# Designing a nanobody against a bacterial Hpt domain-containing protein

Target sequence: MDLKELGENLGLELDEFVEIVKLFVSTADSDIEKIKNAIWKKDAESASEAAHSLKGSAGNLGFMEMSDIALNAEKNASDNNLTGFEDVTKILTEKLNEVKSLLQKL

Starting nanobody binder, numbered sequentially along its chain: QVQLQESGGGLVQPGGSLRLSCAASGSLSDHTAVGWYRQVPGKERELVATITSDNDVSFADSARGRFTISRGNAKNTVYLQMNNLKPEDTAVYYCWSFDLGSPAGRTWGQGTQVTVSS

Modelled complex:
Amino acid sequence: MDLKELGENLGLELDEFVEIVKLFVSTADSDIEKIKNAIWKKDAESASEAAHSLKGSAGNLGFMEMSDIALNAEKNASDNNLTGFEDVTKILTEKLNEVKSLLQKL
Amino acid sequence: QVQLQESGGGLVQPGGSLRLSCAASGSLSDHTAVGWYRQVPGKERELVATITSDNDVSFADSARGRFTISRGNAKNTVYLQMNNLKPEDTAVYYCWSFDLGSPAGRTWGQGTQVTVSS
Repeated sequence: MDLKELGENLGLELDEFVEIVKLFVSTADSDIEKIKNAIWKKDAESASEAAHSLKGSAGNLGFMEMSDIALNAEKNASDNNLTGFEDVTKILTEKLNEVKSLLQKL
Repeated sequence: QVQLQESGGGLVQPGGSLRLSCAASGSLSDHTAVGWYRQVPGKERELVATITSDNDVSFADSARGRFTISRGNAKNTVYLQMNNLKPEDTAVYYCWSFDLGSPAGRTWGQGTQVTVSS
């Protein structure tokens, strides 16, 4: 994963893209927490909304693995199916930590 | 799709101050970064400052300590306060925004001229 290359795909210089990725990390952390809370409350609608948000933001920046995981989570939550969502949030957190690590090397 | 309108540019003497405004046509989402570029004719644009919806700010080295960036009370306006202006700050200043939830990505304004001259 190369932040310079991802930024170039959006017409952004690296310093511009880094600021947008910082915002993504903050909003993705919030979306993952919303999914965790939705699991606890058994609230599939809230899980679907948070997954939809994460899918969109990750996809728009080119974080396609996270976007694909979030898309599947959104579909399952829309069907009122939260089976396996604790593992989904764990995987999403790991992917997000990889992004955070890339920011720290800058 | 949000449209951006810059204002507040003008002619100012060295050491003077200007406040630029960037007005969005609608409310900016909680997933938005807003910033300012400037461009001197014949040169590539330079990122000057950014502010995110969670109020994280960043500045280019050339602006640090002299400029501040802030959001207005309504979620549709961002300000760039420029103090101790120098002739090398002369440029067209463009507001831009990036909404994480938008597939269109970044939006730019039309620009406002800042001229620092005796």

All structures and effects here are computed, so each outcome reflects how a modelled interface is rated and not an assay.

## H31K

What does H31K, in the binder's CDR1, do to affinity?

Prediction: The mutation is expected to enhance affinity. Histidine rests against target T27, whereas the longer, flexible lysine hydrogen-bonds to target S53. That new polar contact may explain the gain, and this design becomes the parent sequence.

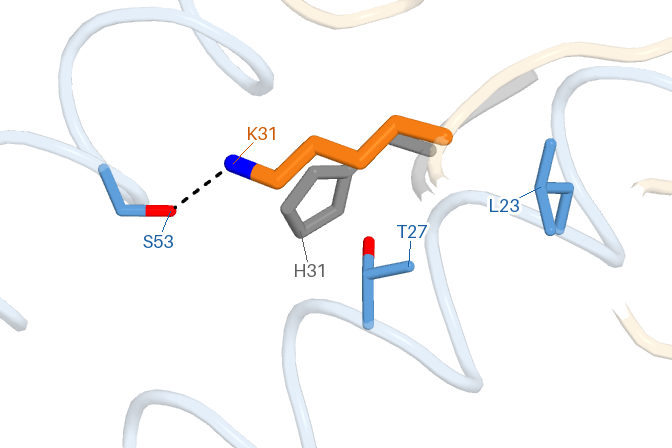
H31K near target L23, T27 and S53, with the old side chain gray, the new one orange and target residues blue. Dashes in these pictures mark polar contacts in a single prediction; only those that persist from model to model count as bonds in the text.

## L100R

How does the binder respond to L100R in CDR3?

Prediction: A large reduction in affinity is expected. Leucine packs against target L23, F24 and L61, and its backbone hydrogen-bonds to N60. The arginine design cannot be placed reliably on the target, probably because this hydrophobic patch accommodates a charge poorly. L100 stays.

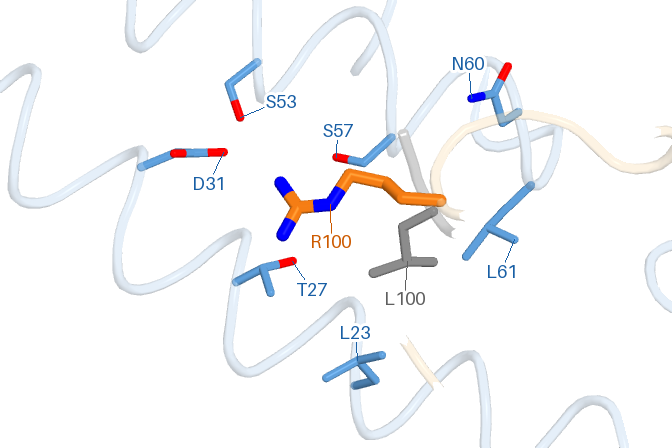
L100R laid onto the parent's pose, with target L23, T27, D31, S53, S57, N60 and L61.

## P103T

Does P103T, further along CDR3, make a difference?

Prediction: Affinity is expected to stay about the same. Both proline and threonine only graze target N60, so there seems little to gain or lose. The parent sequence keeps proline.

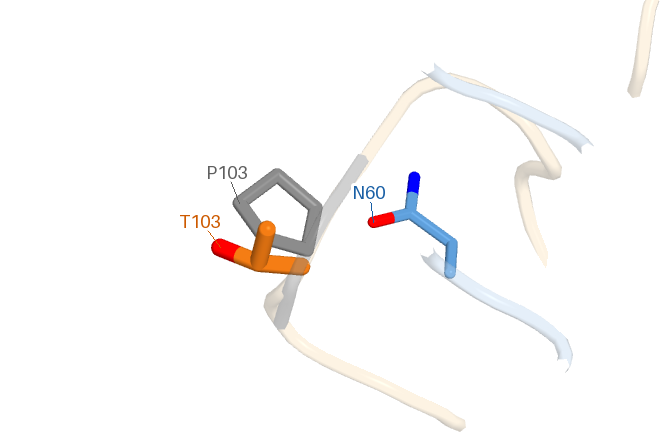
P103T beside target N60.

## A33L and G101R

What happens when A33L in CDR1 joins G101R in CDR3?

Prediction: Together they are expected to enhance affinity. Alanine hardly reaches target I20 and L23, while the larger leucine packs against E19 and I20. Arginine, like the glycine before it, only brushes target N60. Elsewhere, binder K31 gains a salt bridge to target D31, and binder F98 loses its packing on target L10.

Better filling at position 33 is a plausible cause, but neither mutation is tested alone. Both enter the parent sequence.

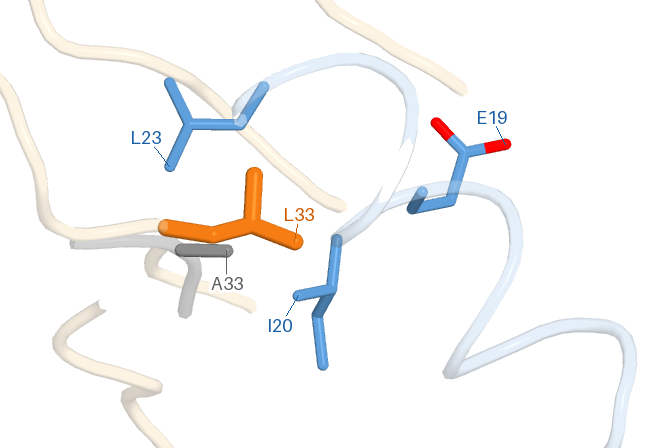
A33L with target E19, I20 and L23.

## S102G

What follows from S102G, which removes a CDR3 side chain?

Prediction: This design is expected to have reduced affinity. Serine and glycine each make only marginal contact with target N60 here, so the contacts do not explain the drop. Glycine may loosen the loop. Serine is retained.

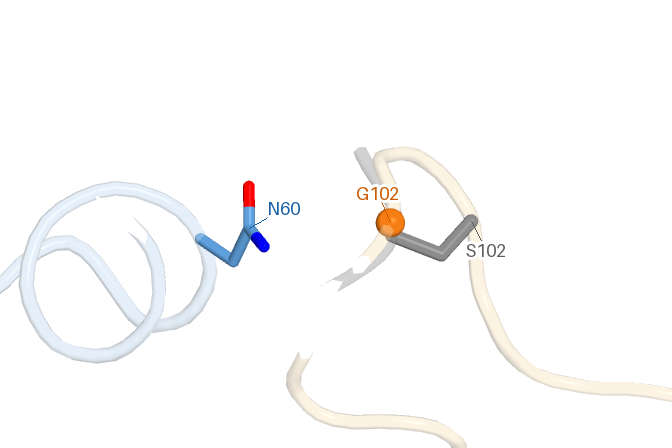
S102G beside target N60.

## S58T and R106K

How do two conservative mutations fare, S58T in CDR2 and R106K in CDR3?

Prediction: The pair is expected to reduce affinity. Threonine keeps serine's hydrogen bond to target E19 and adds packing there. Lysine preserves arginine's packing on target L12 and salt bridge with E16, but loses the hydrogen bond to the G11 backbone.

Arginine's branched tip can engage several partners at once, so that lost bond may matter, although the two effects cannot be separated. Neither mutation is kept.

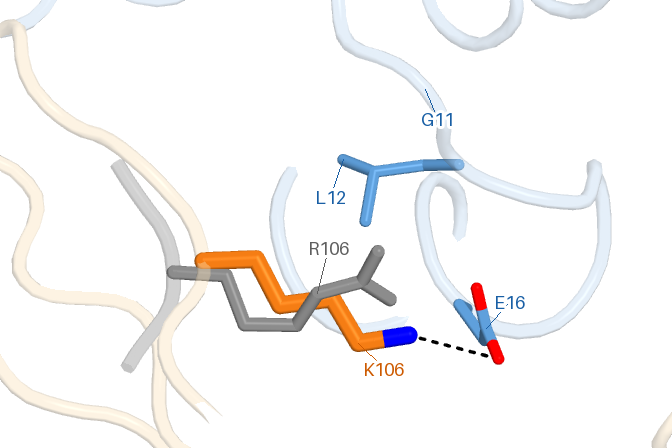
R106K with target G11, L12 and E16.

## T52V

Does it matter if T52V swaps a CDR2 hydroxyl for a methyl group?

Prediction: No appreciable change in affinity is expected. These similarly shaped residues both pack against target L23, suggesting that shape counts for more than the hydroxyl. The parent sequence is unchanged.

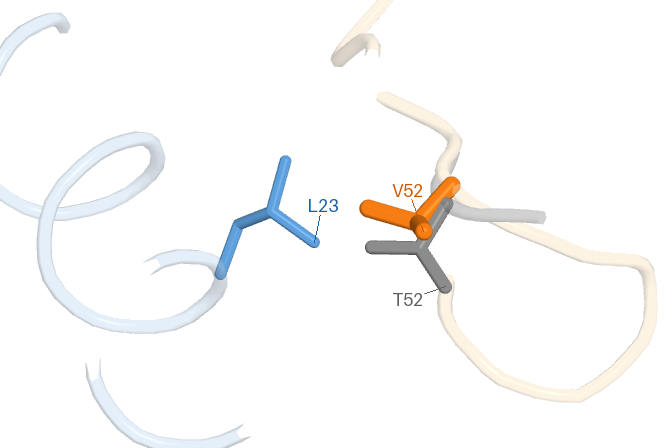
T52V against target L23.

## T50Y and R106H

What is the effect of T50Y in CDR2 combined with R106H in CDR3?

Prediction: Affinity is expected to fall sharply. In the parent sequence, T50 packs on target E19, and R106 engages G11, L12 and E16. No dependable binding pose emerges for the new design. Tyrosine may crowd E19, while histidine is shorter than arginine and mostly uncharged. Either could be responsible, and both are dropped.

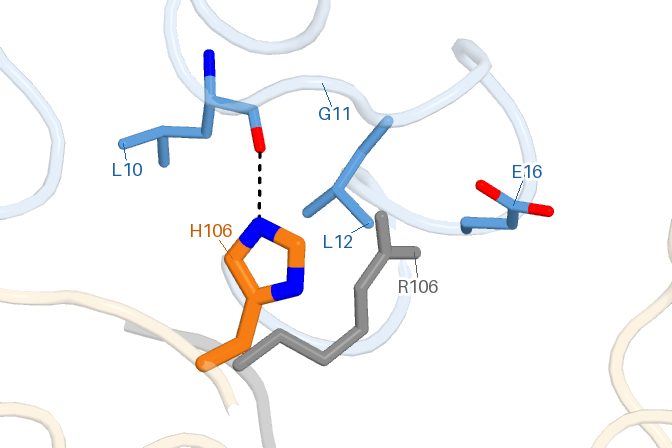
R106H with target L10, G11, L12 and E16.

## D30I and L100V

Where do D30I in CDR1 and L100V in CDR3 take the binder?

Prediction: They are expected to reduce affinity greatly. Binder D30 only skims target L23 and T27, but L100 now packs against L23, F24, T27, S57 and L61. The new design's placement is too uncertain to read contacts from. Valine is hydrophobic but may be too short for this patch, and isoleucine could also contribute. The parent sequence stands.

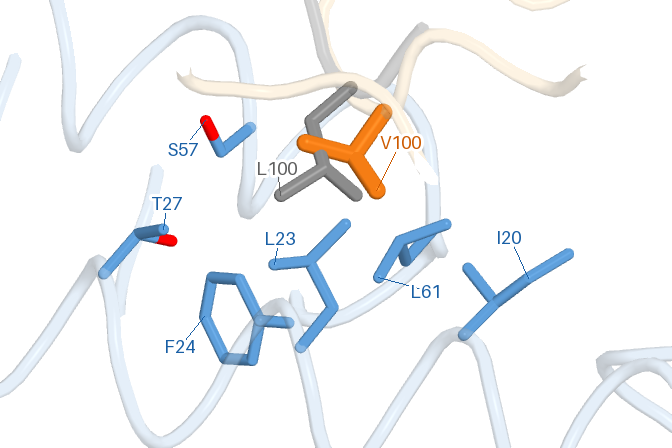
L100V with target I20, L23, F24, T27, S57 and L61.

## L33N and L100Q

What if two leucines become amides, through L33N in CDR1 and L100Q in CDR3?

Prediction: Much lower affinity is expected. The parent's L33 packs on target E19 and I20, and L100 covers the patch around L23, F24 and L61. With the amides, the model finds no convincing pose. Polar groups are costly to bury without hydrogen-bond partners, which could apply at either site. Both leucines remain.

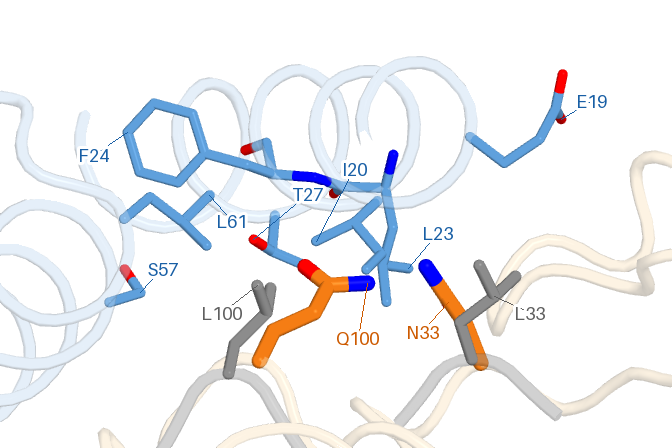
L100Q and L33N laid onto the parent's pose, with target E19, I20, L23, F24, T27, S57 and L61.

## K31Y and S53T

How does the binder do with K31Y in CDR1 and S53T in CDR2?

Prediction: This combination is expected to enhance affinity. Lysine packs on target T27, forms a salt bridge with D31 and hydrogen-bonds to S53. Tyrosine packs against all three and hydrogen-bonds to D31. Binder R101 also begins to pack against and hydrogen-bond to target S53. The binder's own position 53 makes no consistent target contact as serine or threonine.

A broad ring with a polar tip seems to suit this surface, though an indirect effect of threonine cannot be excluded. Both mutations join the parent sequence.

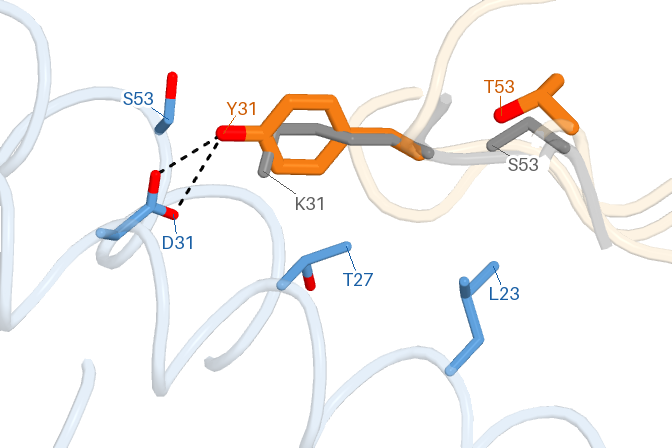
K31Y and S53T with target L23, T27, D31 and S53.

## F98R and R106N

What comes of pairing F98R with R106N, both in CDR3?

Prediction: A steep loss of affinity is expected. F98 sits against the hydrophobic target residues L12, I20 and L61, while R106 ties down G11, L12 and E16. The new design has no trustworthy pose. It probably suffers from bringing charge to a nonpolar patch, from losing the salt bridge to E16, or from both. Neither mutation is carried forward.

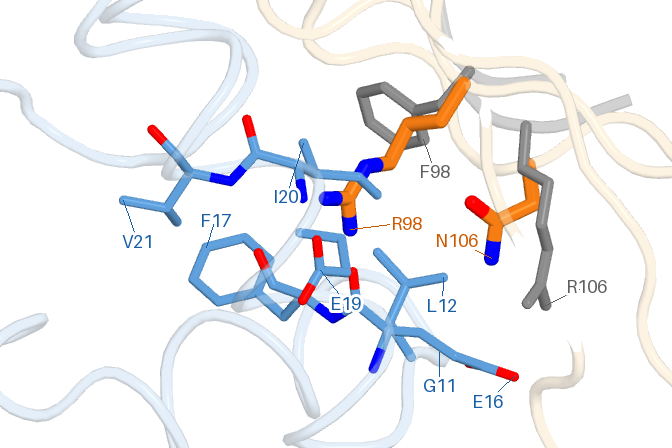
F98R and R106N laid onto the parent's pose, with target G11, L12, E16, F17, E19, I20 and V21.

## W96H and P103Y

How do W96H and P103Y, at either end of CDR3, affect binding?

Prediction: These mutations are expected to reduce affinity. Tryptophan packs on target I20, but the smaller histidine holds no lasting contact. Tyrosine at 103 only grazes target N60, as proline does.

In the binder's framework, Y37 gains packing and a hydrogen bond with target E16. However, R45 loses its bond to the target G11 backbone, and L47 comes away from D15 and E16. Tryptophan may help seat this face, though its role is not isolated. The parent sequence is kept.

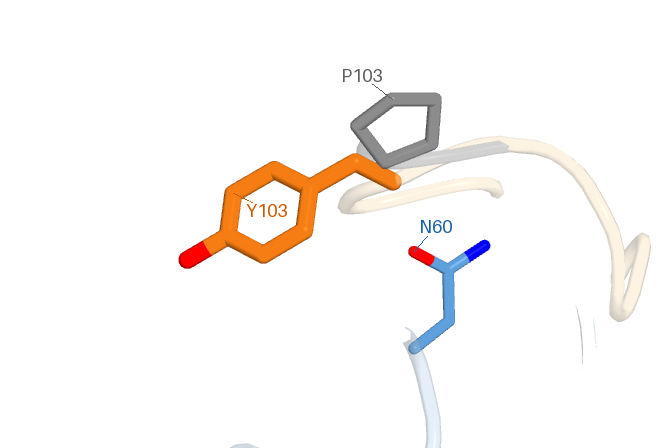
P103Y beside target N60.

## L33Y and W96F

What about L33Y in CDR1 together with W96F in CDR3?

Prediction: The design is expected to lose a great deal of affinity. Tyrosine packs on target E19 and I20, as leucine does, but phenylalanine fails to hold tryptophan's contact with I20. Binder Y37 gains packing on target E16, while R45 and L47 lose the same contacts as in the previous design.

That recurring pattern points to W96, although tyrosine's bulk may add to the larger drop. Both mutations are discarded.

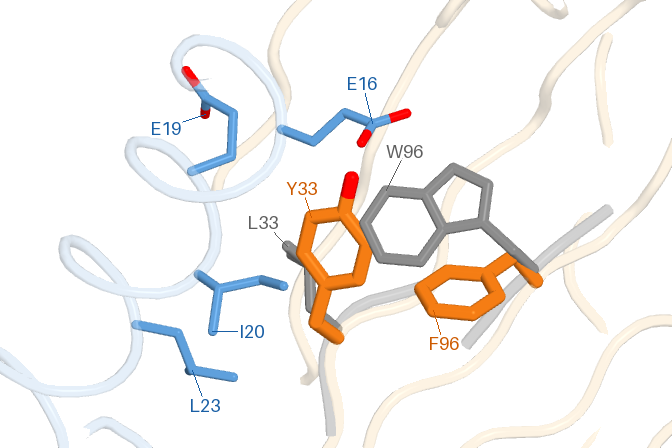
L33Y and W96F with target E16, E19, I20 and L23.

## Y31H and R101G

What happens when Y31H in CDR1 and R101G in CDR3 restore two starting residues?

Prediction: The reversions are expected to reduce affinity markedly. Histidine only brushes target L23 and T27, giving up tyrosine's packing and its hydrogen bond to D31. Glycine loses arginine's contacts with target S53 and the backbone hydrogen bond to N60. Binder L100 also leaves target S57.

New packing by binder R45 on target E13, and by W96 on E16, apparently does not compensate. Y31 and R101 seem to matter at least as a pair, and both stay.

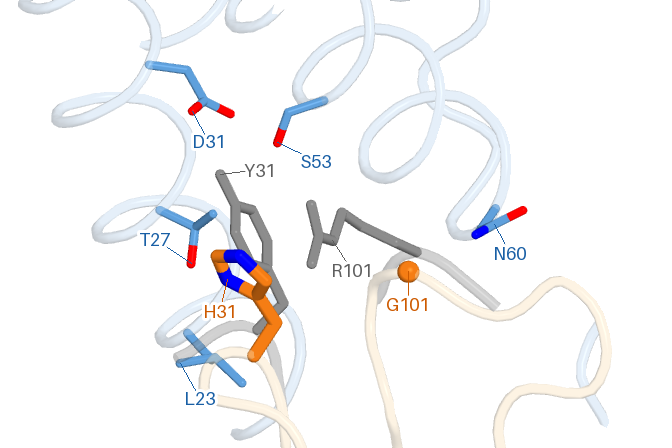
Y31H and R101G with target L23, T27, D31, S53 and N60.

## T50K

How does a positive charge in CDR2, from T50K, change affinity?

Prediction: It is expected to reduce affinity substantially. Lysine keeps threonine's packing on target E19 and adds a salt bridge to it. Yet binder R45 loses its hydrogen bond to the target G11 backbone, and L47 loses its packing on D15. A like-charge encounter between binder E44 and target E13 also disappears.

The longer side chain may displace the framework, costing more than the salt bridge returns. T50 is retained.

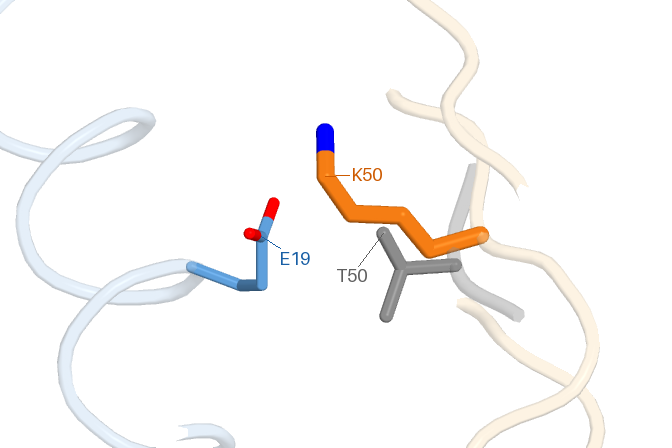
T50K beside target E19.

## T50F and S58Y

What do two aromatic residues in CDR2, T50F and S58Y, bring?

Prediction: Here affinity is expected to drop a long way. T50 packs on target E19 and S58 hydrogen-bonds to it, but with the two rings no reliable pose is found. Crowding would fit all three larger residues tried at position 50, although S58Y may share the blame. The parent sequence stays as it is.

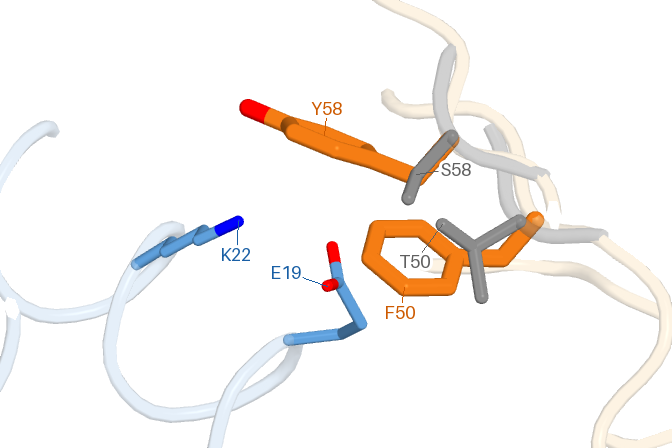
T50F and S58Y laid onto the parent's pose, with target E19 and K22.

## The best design

The best design carries H31Y, A33L, S53T and G101R. Its interface is modelled with confidence, and it is expected to have much higher affinity than the starting nanobody.

Its sequence: QVQLQESGGGLVQPGGSLRLSCAASGSLSDYTLVGWYRQVPGKERELVATITTDNDVSFADSARGRFTISRGNAKNTVYLQMNNLKPEDTAVYYCWSFDLRSPAGRTWGQGTQVTVSS

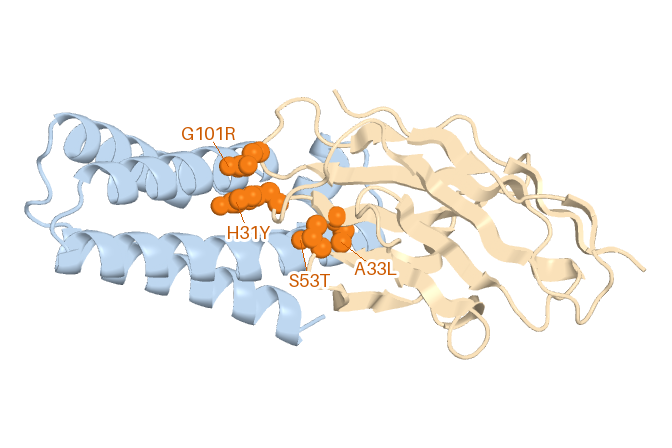
The whole final complex, with the target pale blue, the binder pale orange and side chains that differ from the start as orange spheres.

## What this target wants from a binder

The predictions favor a hydrophobic center: binder L100 against target L23, F24 and L61, F98 against L12, I20 and L61, and W96 and L33 against I20. L100R is the only isolated test of these positions, but every design that alters this set fares worse.

At one edge, they favor a hydrogen-bonding aromatic residue at binder position 31, alongside R101, to engage target T27, D31 and S53. At the other, binder R45 and R106 pair with target E16 and hydrogen-bond to the G11 backbone, while L47 packs on D15 and E16. Small residues at binder positions 50 and 58 appear to suit target E19. T52V and P103T are tolerated without predicted benefit.

The predictions argue against charged, polar or smaller side chains in the hydrophobic center, bulk at position 50, glycine at 102 and replacing R106. Even a new salt bridge can come with lower predicted affinity when neighboring contacts are lost.